The target was a LytTR family transcriptional regulator from Eubacteriales, possibly just one domain of it.

Target sequence: MQVEVKIDENVKDPKIIIVADKMTDEIGALVQSLSASYPKVIAGFSGDEVRLLEESEIVRIYAANQKVYAQTAKREYILRPRLYELEERLNKRLFVRISNSEIINLKKIVRLDLSMSGTICVELNNHTTAYVSRRYVTKIKQALGI

Starting minibinder: HPESEEERRRRLREDLDLAFHIMLAVLKLEGMTPEEEAAFRREFEEMMASGDFTAERAQALLDRMQARVEERQRRRRQ

Modelled complex:
């Protein structure tokens, strides 16, 4: 792989351009490594597409079928980090882990629903529902400072 | 094995406690004033001190808190 650096005094925001004939696992890993250096974004993968997601775009993150997904308003992306790594990296004022398999963005809640017996249902602004695990109550309280 | 009524009431109290504090955290992110916090806390504490509140009453409190969140979010977009 060749690396080229071009310095232009008129450039305000540096960019990284990866030129290749196809998306490979190595390129995906490189993009993930670069995104870890910029903590406000997370690399999301959808087929051959890769996108750097800002935390404000993410509605929820969940684990299913041995994969980790981020949902936005429009679509869903595969994330490479595991949930516990995302929990540590994400803005703790915004993101709360509510079960073994799910992290939600508090600013994306549209309703907390108590009508369902045995759980708190979280309705999110992308029309999905998340469920708070009773095993996580203490951990959530600690995350909230209560 | 279905829950007893005692267990159901205890769970409702636990659920309201957690949900209230989640909503409070959301309101703080949206710029809740101390006066607003005190008013919501007073209502919450009165409800918890009561031995006999319904899920409907608890839900009404949470829905009012959510409406305040939405009002503040709307003002920020203007």
């Amino acid at each position: 792989m060749q690396v080229e650096v071009k310095i232009d005094e008129n450039v305000k925001d540096p960019k990284i351009i990866i030129v290749a004939d196809k998306m490979t696992d190595e390129i995906g890993a490189l993009v993930q490594s670069l995104s870890a250096s910029y903590p406000k974004v997370i690399a999301g993968f959808s087929g051959d597409e890769v996108r750097l997601l800002e935390e404000s775009e993410i509605v929820r993150i969940y684990a299913a079928n041995q994969k980790v997904y981020a949902q936005t308003a429009k679509r869903e992306y595969i994330l490479r980090p595991r949930l516990y790594e995302l929990e540590e990296r994400l803005n703790k004022r915004l993101f709360v882990r509510i079960s073994n398999s799910e992290i939600i963005n508090l600013k994306k809640i549209v309703r907390l629903d108590l009508s369902m017996s045995g759980t708190i249902c979280v309705e999110l602004n992308n029309h999905t529902t998340a469920y708070v695990s009773r095993r996580y109550v203490t951990k959530i309280k600690q995350a909230l400072g209560i | 094995h279905p829950e007893s009524e005692e267990e159901r009431r205890r769970r409702l109290r636990e659920d309201l406690d957690l949900a209230f504090h989640i909503m409070l955290a959301v309101l703080k992110l949206e710029g809740m004033t101390p006066e607003e916090e005190a008013a919501f806390r007073r209502e919450f504490e009165e409800m918890m001190a009561s031995g006999d509140f319904t899920a409907e009453r608890a839900q009404a409190l949470l829905d009012r808190m959510q409406a305040r969140v939405e009002e503040r979010q709307r003002r920020r977009r203007q």

All structures and binding changes here came from a computer model's assessment of predicted interfaces, and none were measured.

## Mutant 1: Q59E

Gln59, in the binder's third helix, rested against target Arg111 and hydrogen-bonded to the backbone of Leu112 and Leu114. Given Q59E, the mutant was expected to fall far short of the starting design in binding. No reliable pose emerged. Glutamate is charged and lacks glutamine's amide donor, so it probably suited that backbone poorly.

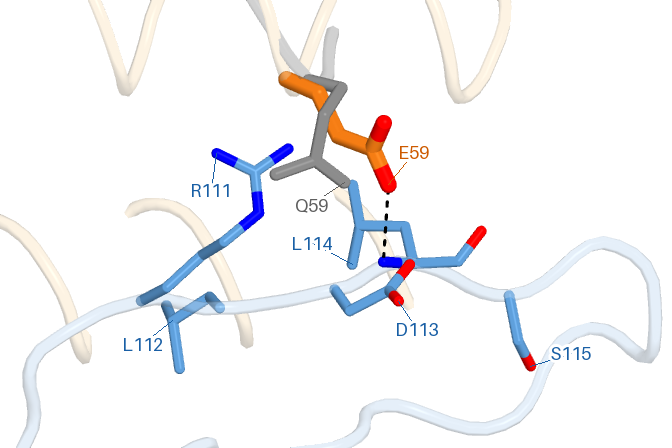
Q59E with target Arg111 through Ser115, showing the old side chain in gray, the new one in orange and target residues in blue. Each close-up shows one of several predicted models, with close polar atoms joined by dashes; a bond that most other predictions lack is treated as absent in the text.

## Mutant 2: L62I

Leu62, a turn further along, leaned on target Leu114. L62I was predicted to be very detrimental to binding, and the model could not place the binder with confidence. Isoleucine is similarly greasy but branches closer to the backbone, which suggested that shape mattered here.

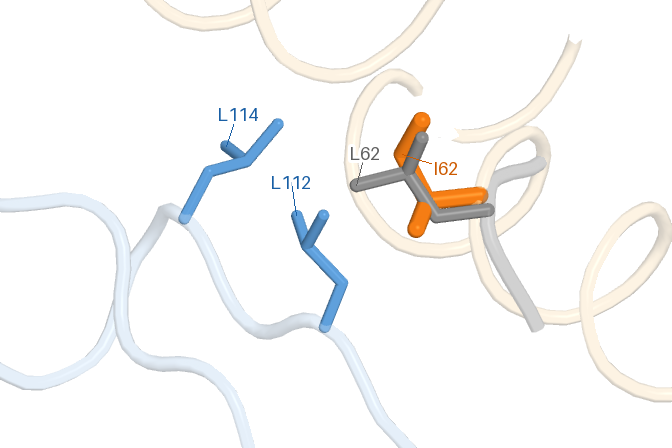
L62I with target Leu112 and Leu114.

## Mutant 3: A58G

Ala58, also in helix 3, only grazed target Leu114. The model flagged A58G as a possible affinity gain, and it became the current lead. Gly58 made the same faint contact, so the contacts did not explain the improvement.

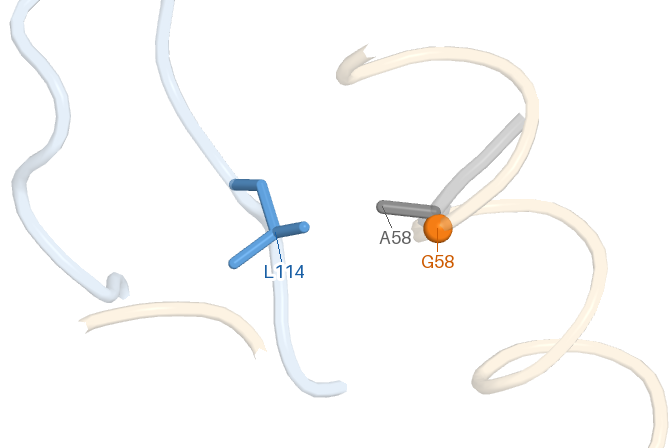
A58G with target Leu114.

## Mutant 4: D15N

Asp15, in the binder's first helix, lay against target Ile120 and formed a salt bridge with Arg134. With D15N, predicted binding was badly compromised relative to the current lead. Asn15 kept Ile120 and reached Thr119, but the salt bridge disappeared. Since the two side chains are nearly the same size, the missing charge was the likely cause.

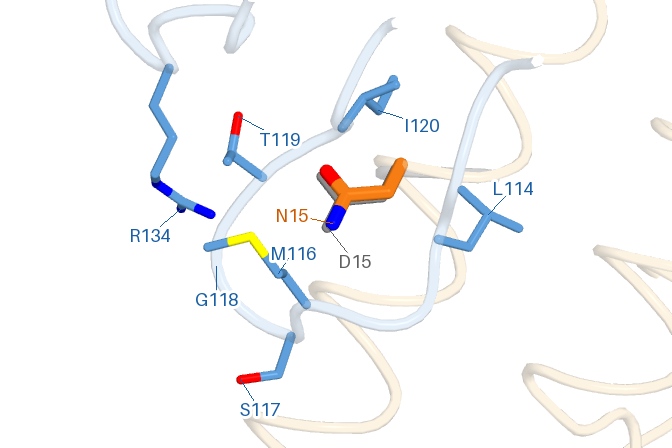
D15N with target Leu114, Met116 through Ile120, and Arg134.

## Mutant 5: A19L

Ala19 in helix 1 sat just within reach of target Leu112, Leu114 and Ile120. The A19L mutant was expected to bind far less well than the current lead. Leu19 pressed against that whole patch, and other binder residues picked up target Met116 and Leu114. However, binder Leu18 lost Ile120 and binder Leu62 lost Leu114, suggesting that the extra bulk displaced useful neighbors.

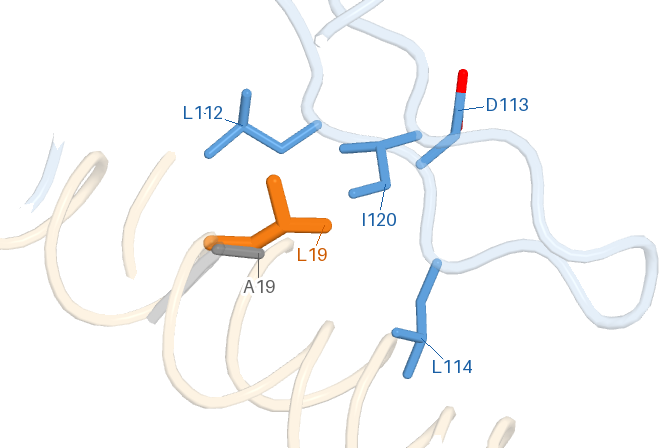
A19L with target Leu112, Asp113, Leu114 and Ile120.

## Mutant 6: D63P

Asp63 in helix 3 formed a salt bridge with target Arg111. D63P was predicted to do serious harm to binding and gave no dependable pose. Proline removes the charge and also tends to disrupt helices, so either effect could have contributed.

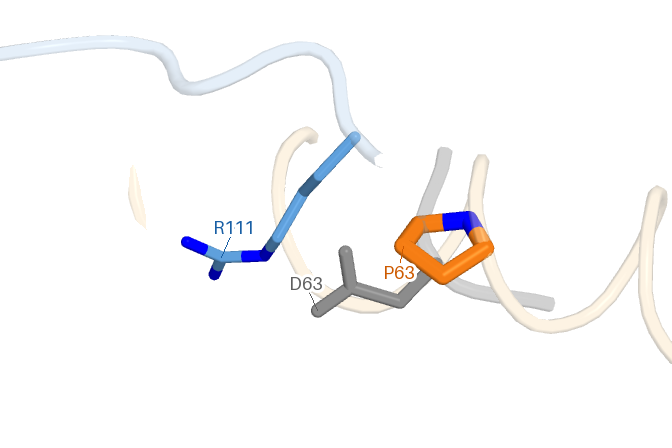
D63P with target Arg111, the mutant laid onto the earlier design's pose.

## Mutant 7: A19M

A19M replaced the binder alanine that skimmed target Leu112, Leu114 and Ile120. It registered as a possible affinity loss against the current lead, though a milder one than with leucine. Met19 contacted the same patch plus Asp113. Its flexible, unbranched chain may have been easier to accommodate while still being too large.

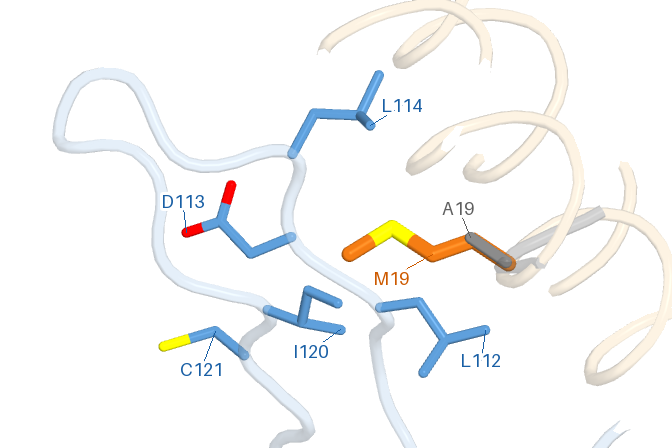
A19M with target Leu112 through Leu114, Ile120 and Cys121.

## Mutant 8: L29F+L62I

Leu29 in helix 1 nestled among target Arg93, Leu94, Leu106 and Lys107, while binder Leu62 met Leu114. With L29F+L62I, modelled binding fell far below the current lead's, and the pose was uncertain. L62I had already behaved that way alone, so this said little about phenylalanine at 29.

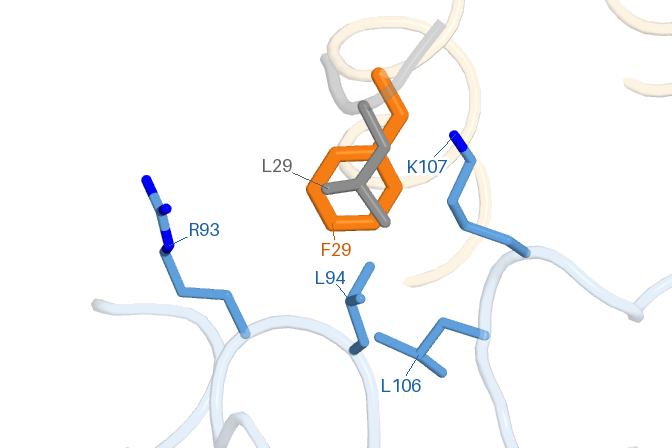
L29F with target Arg93, Leu94, Leu106 and Lys107.

## Mutant 9: A19V

A19V put a branched side chain where binder Ala19 had lightly touched target Leu112, Leu114 and Ile120. The mutant was expected to trail the current lead by a wide margin. Val19 engaged the patch, but binder Leu18 lost Ile120 and binder Gln66 lost its hydrogen bond to the Ile109 backbone. Leucine, methionine and valine had all fared worse than alanine, which pointed to a lack of room.

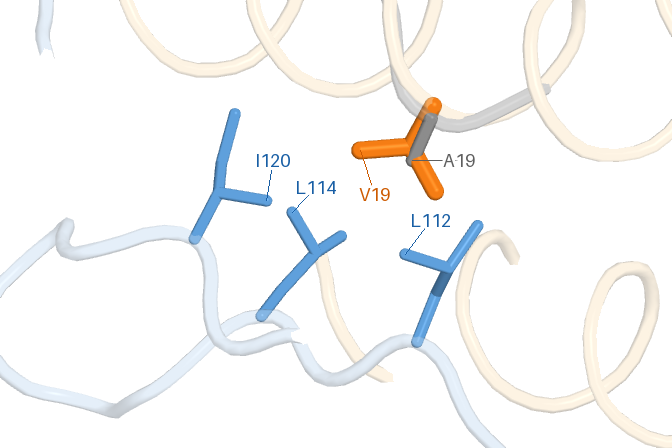
A19V with target Leu112, Leu114 and Ile120.

## Mutant 10: L29E+Q59N

Binder Leu29 contacted target Arg93, Leu94, Leu106 and Lys107, and binder Gln59 touched Arg111 while bonding to the Leu112 and Leu114 backbone. L29E+Q59N was predicted to be detrimental to binding compared with the current lead.

Glu29 retained only Leu94. The shorter Asn59 held the Leu114 backbone and hydrogen-bonded to Asp113, but gave up Arg111 and Leu112. Lost hydrophobic packing and shorter reach were both plausible causes, and the pairing could not separate them.

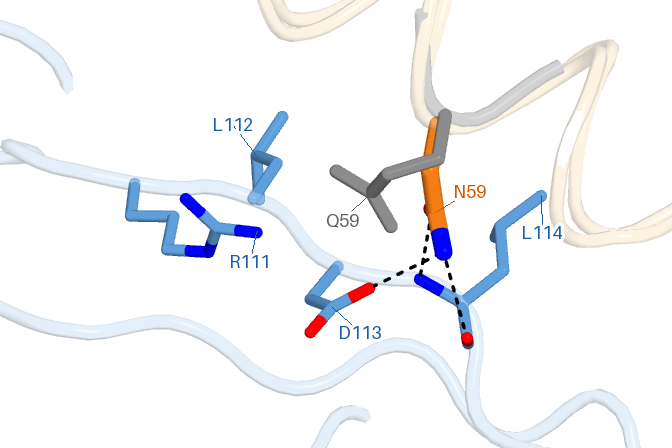
Q59N with target Arg111 through Leu114.

## Mutant 11: D63V

D63V replaced the binder aspartate that paired with target Arg111. The model flagged a large possible affinity loss against the current lead. Val63 made no lasting target contact, and although binder Gln59 gained a hydrogen bond to Asp113, binder Gln66 lost its bond to the Ile109 backbone. The missing salt bridge probably loosened this stretch of helix 3.

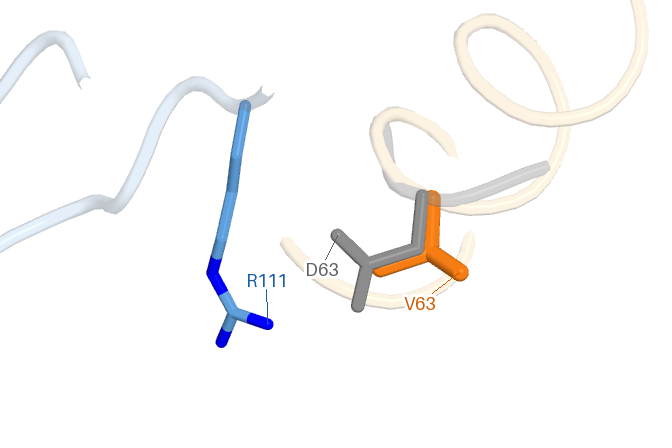
D63V with target Arg111.

## Mutant 12: L62K

L62K put a positive charge where binder Leu62 had rested on target Leu114. Predicted binding was severely compromised relative to the current lead. Lys62 left Leu114 and only brushed Arg111 and Leu112. Despite new contacts from helix 1, binder Gln59 lost its Leu114 backbone bond and binder Asp63 lost its salt bridge. Together with L62I, this suggested a site needing both leucine's greasiness and its shape.

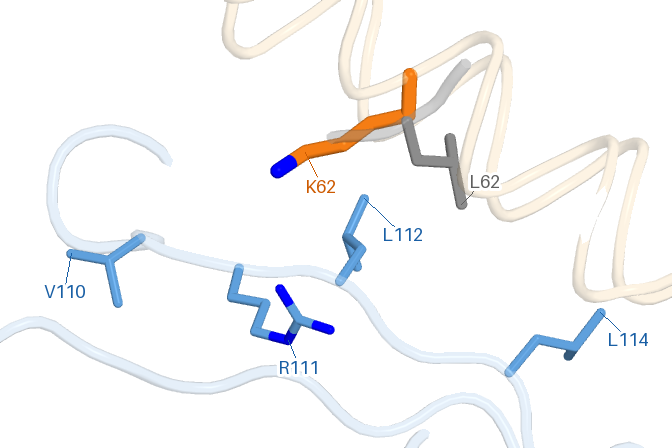
L62K with target Val110, Arg111, Leu112 and Leu114.

## Mutant 13: A25F+A55F

Ala25 in helix 1 made glancing contact with target Leu106 and Leu144, as did Ala55 in helix 3 with Leu114. Given A25F+A55F, the mutant was expected to fall short of the current lead in binding.

Phe25 lay against target Arg93, Leu106 and Leu144, and Phe55 covered Leu114 through Met116. Some hydrogen bonds appeared too, but binder Val26 lost Leu106, Leu29 lost Arg93, and Gln66 lost its Ile109 bond. Binder Asp63 also came close to the like-charged target Asp113. The rings may have shifted the fit, though neither could be blamed alone.

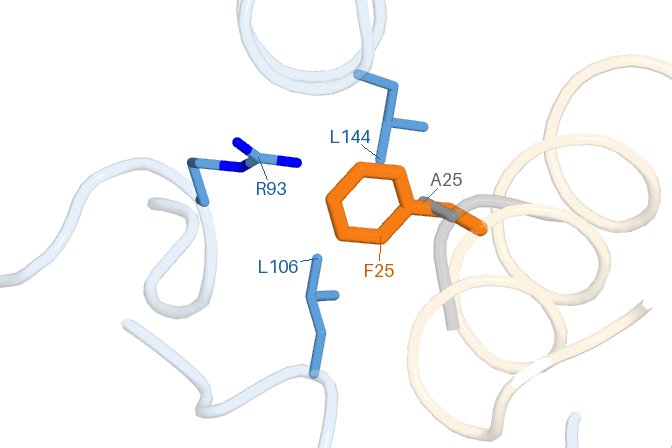
A25F with target Arg93, Leu106 and Leu144.

## Mutant 14: D63M

D63M exchanged the binder's salt-bridge partner for target Arg111 for a long, neutral side chain. It was predicted to bind much more weakly than the current lead. Met63 found no stable contact, and binder Gln66 touched Arg111 while losing its Ile109 bond. Methionine is comfortable in helices, so the lost charge looked like the common problem at 63.

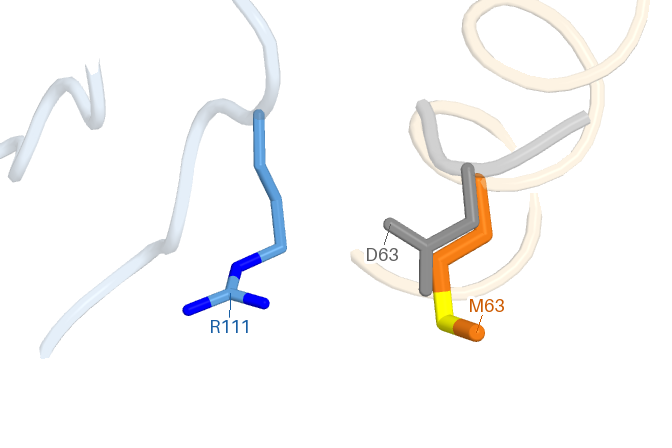
D63M with target Arg111.

## Mutant 15: Q66L

In the current lead, Gln66 of helix 3 lay against target Val110 and hydrogen-bonded to the backbone of Ile109 and Val110. Q66L was flagged for a large possible drop in affinity. Leu66 contacted Val110 and Arg111 but could not make those bonds, and binder Asp63 lost its salt bridge. Leucine's bulk may have disturbed that pairing while leaving the target backbone without a partner.

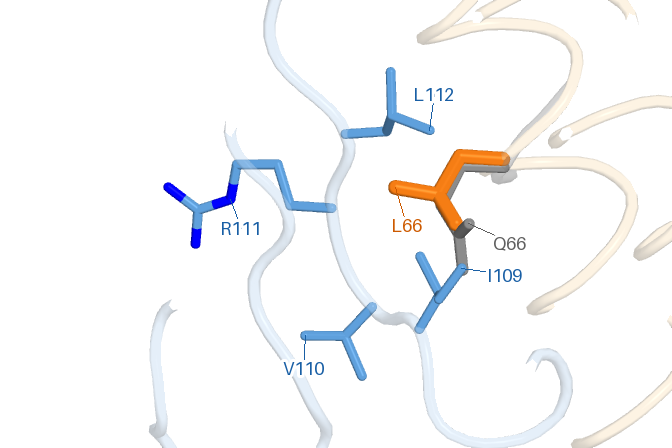
Q66L with target Ile109 through Leu112.

## Mutant 16: D15L

Binder Asp15 touched target Ile120 and paired with Arg134. With D15L, modelled binding was far poorer than the current lead's, and no trustworthy pose was found. Leucine might have suited Ile120 but, like asparagine, offered Arg134 no charge, again implicating the salt bridge.

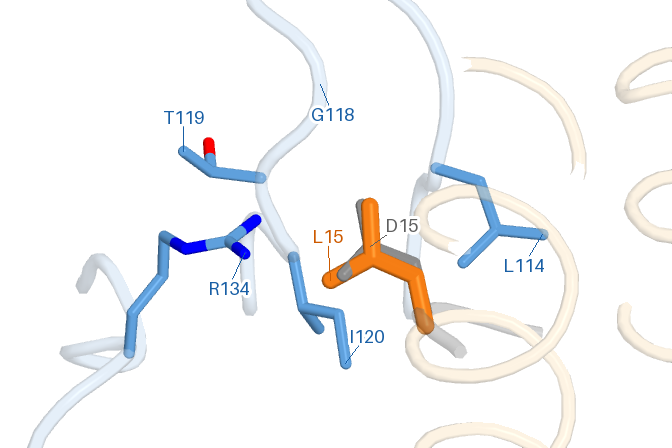
D15L with target Leu114, Gly118 through Ile120, and Arg134.

## Mutant 17: H21G

His21 in helix 1 rested on Ile146, the target's last residue. Given H21G, the mutant was expected to surpass the current lead in binding, and it took over with A58G retained. Gly21 scarcely reached Ile146, while binder Ala25 now sat against target Leu144. Removing the ring may have let the helix settle closer there.

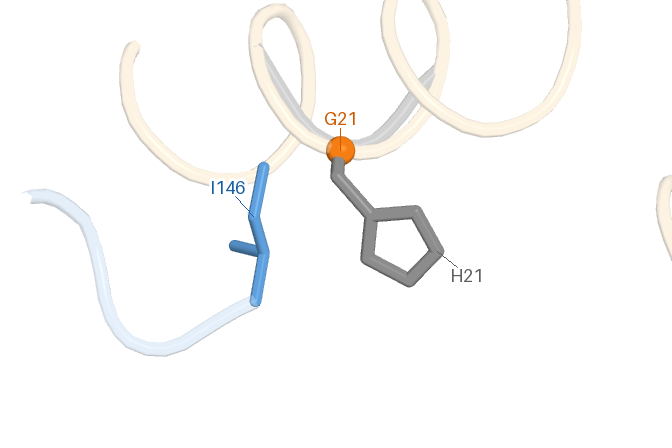
H21G with target Ile146.

## Mutant 18: Q66A+Q73R

Binder Gln66 bonded to the target's Ile109 backbone and touched Val110, while Gln73, further along helix 3, was only fleetingly in contact with Lys107. Q66A+Q73R was predicted to be beneficial for binding, and both changes were kept.

Ala66 just skimmed Val110 and Arg111, but Arg73 lay along Lys107 and hydrogen-bonded to the backbone of Leu106, Lys107 and Ile109. Binder Val26 gained Ile109 and Glu30 formed a salt bridge with Lys107, while a few packing contacts elsewhere lapsed. Arginine may have taken over the backbone bonding that Q66L had left unreplaced, but neither change was tested alone.

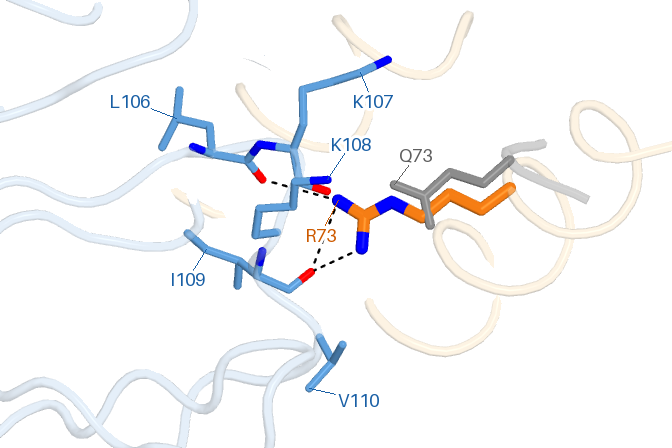
Q73R with target Leu106 through Val110.

## What the predictions favored

The best design carried H21G+A58G+Q66A+Q73R. It had a confidently modelled interface and was predicted to bind far better than the start.

Final sequence: HPESEEERRRRLREDLDLAFGIMLAVLKLEGMTPEEEAAFRREFEEMMASGDFTAERGQALLDRMAARVEERRRRRRQ

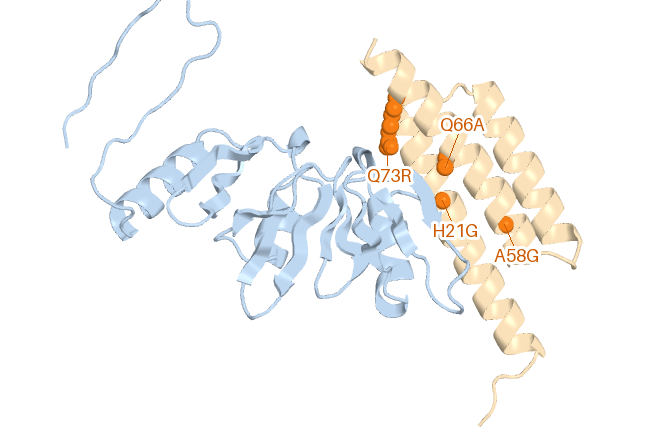
The final complex, with the target pale blue, the binder pale orange and side chains that differ from the start as orange spheres.

The predictions favored a hydrophobic face on helix 1, where binder Leu18, Ile22, Met23, Val26 and Leu29 covered target residues including Leu106, Leu112, Ile120 and Ile140. Most of these positions were never varied, so their role was inferred from contacts. On helix 3, leucine was preferred at 62, against target Leu114.

Around that face, the model favored acids opposite the target's basic residues, most clearly binder Asp15 with Arg134 and Asp63 with Arg111. Binder Glu14, Asp17 and Glu30 made further, untested salt bridges. Exposed target backbone suited long hydrogen-bond donors: binder Gln59 at Leu112 and Leu114, and Arg73, paired with Ala66, at Leu106, Lys107 and Ile109.

Small residues were preferred at binder positions 19 (alanine), 21 and 58 (both glycine). The predictions argued against neutralizing 15 or 63, charging 59 or 62, putting isoleucine at 62 or leucine at 66, and filling apparent gaps with larger hydrophobic side chains, which often gained contacts at their neighbors' expense.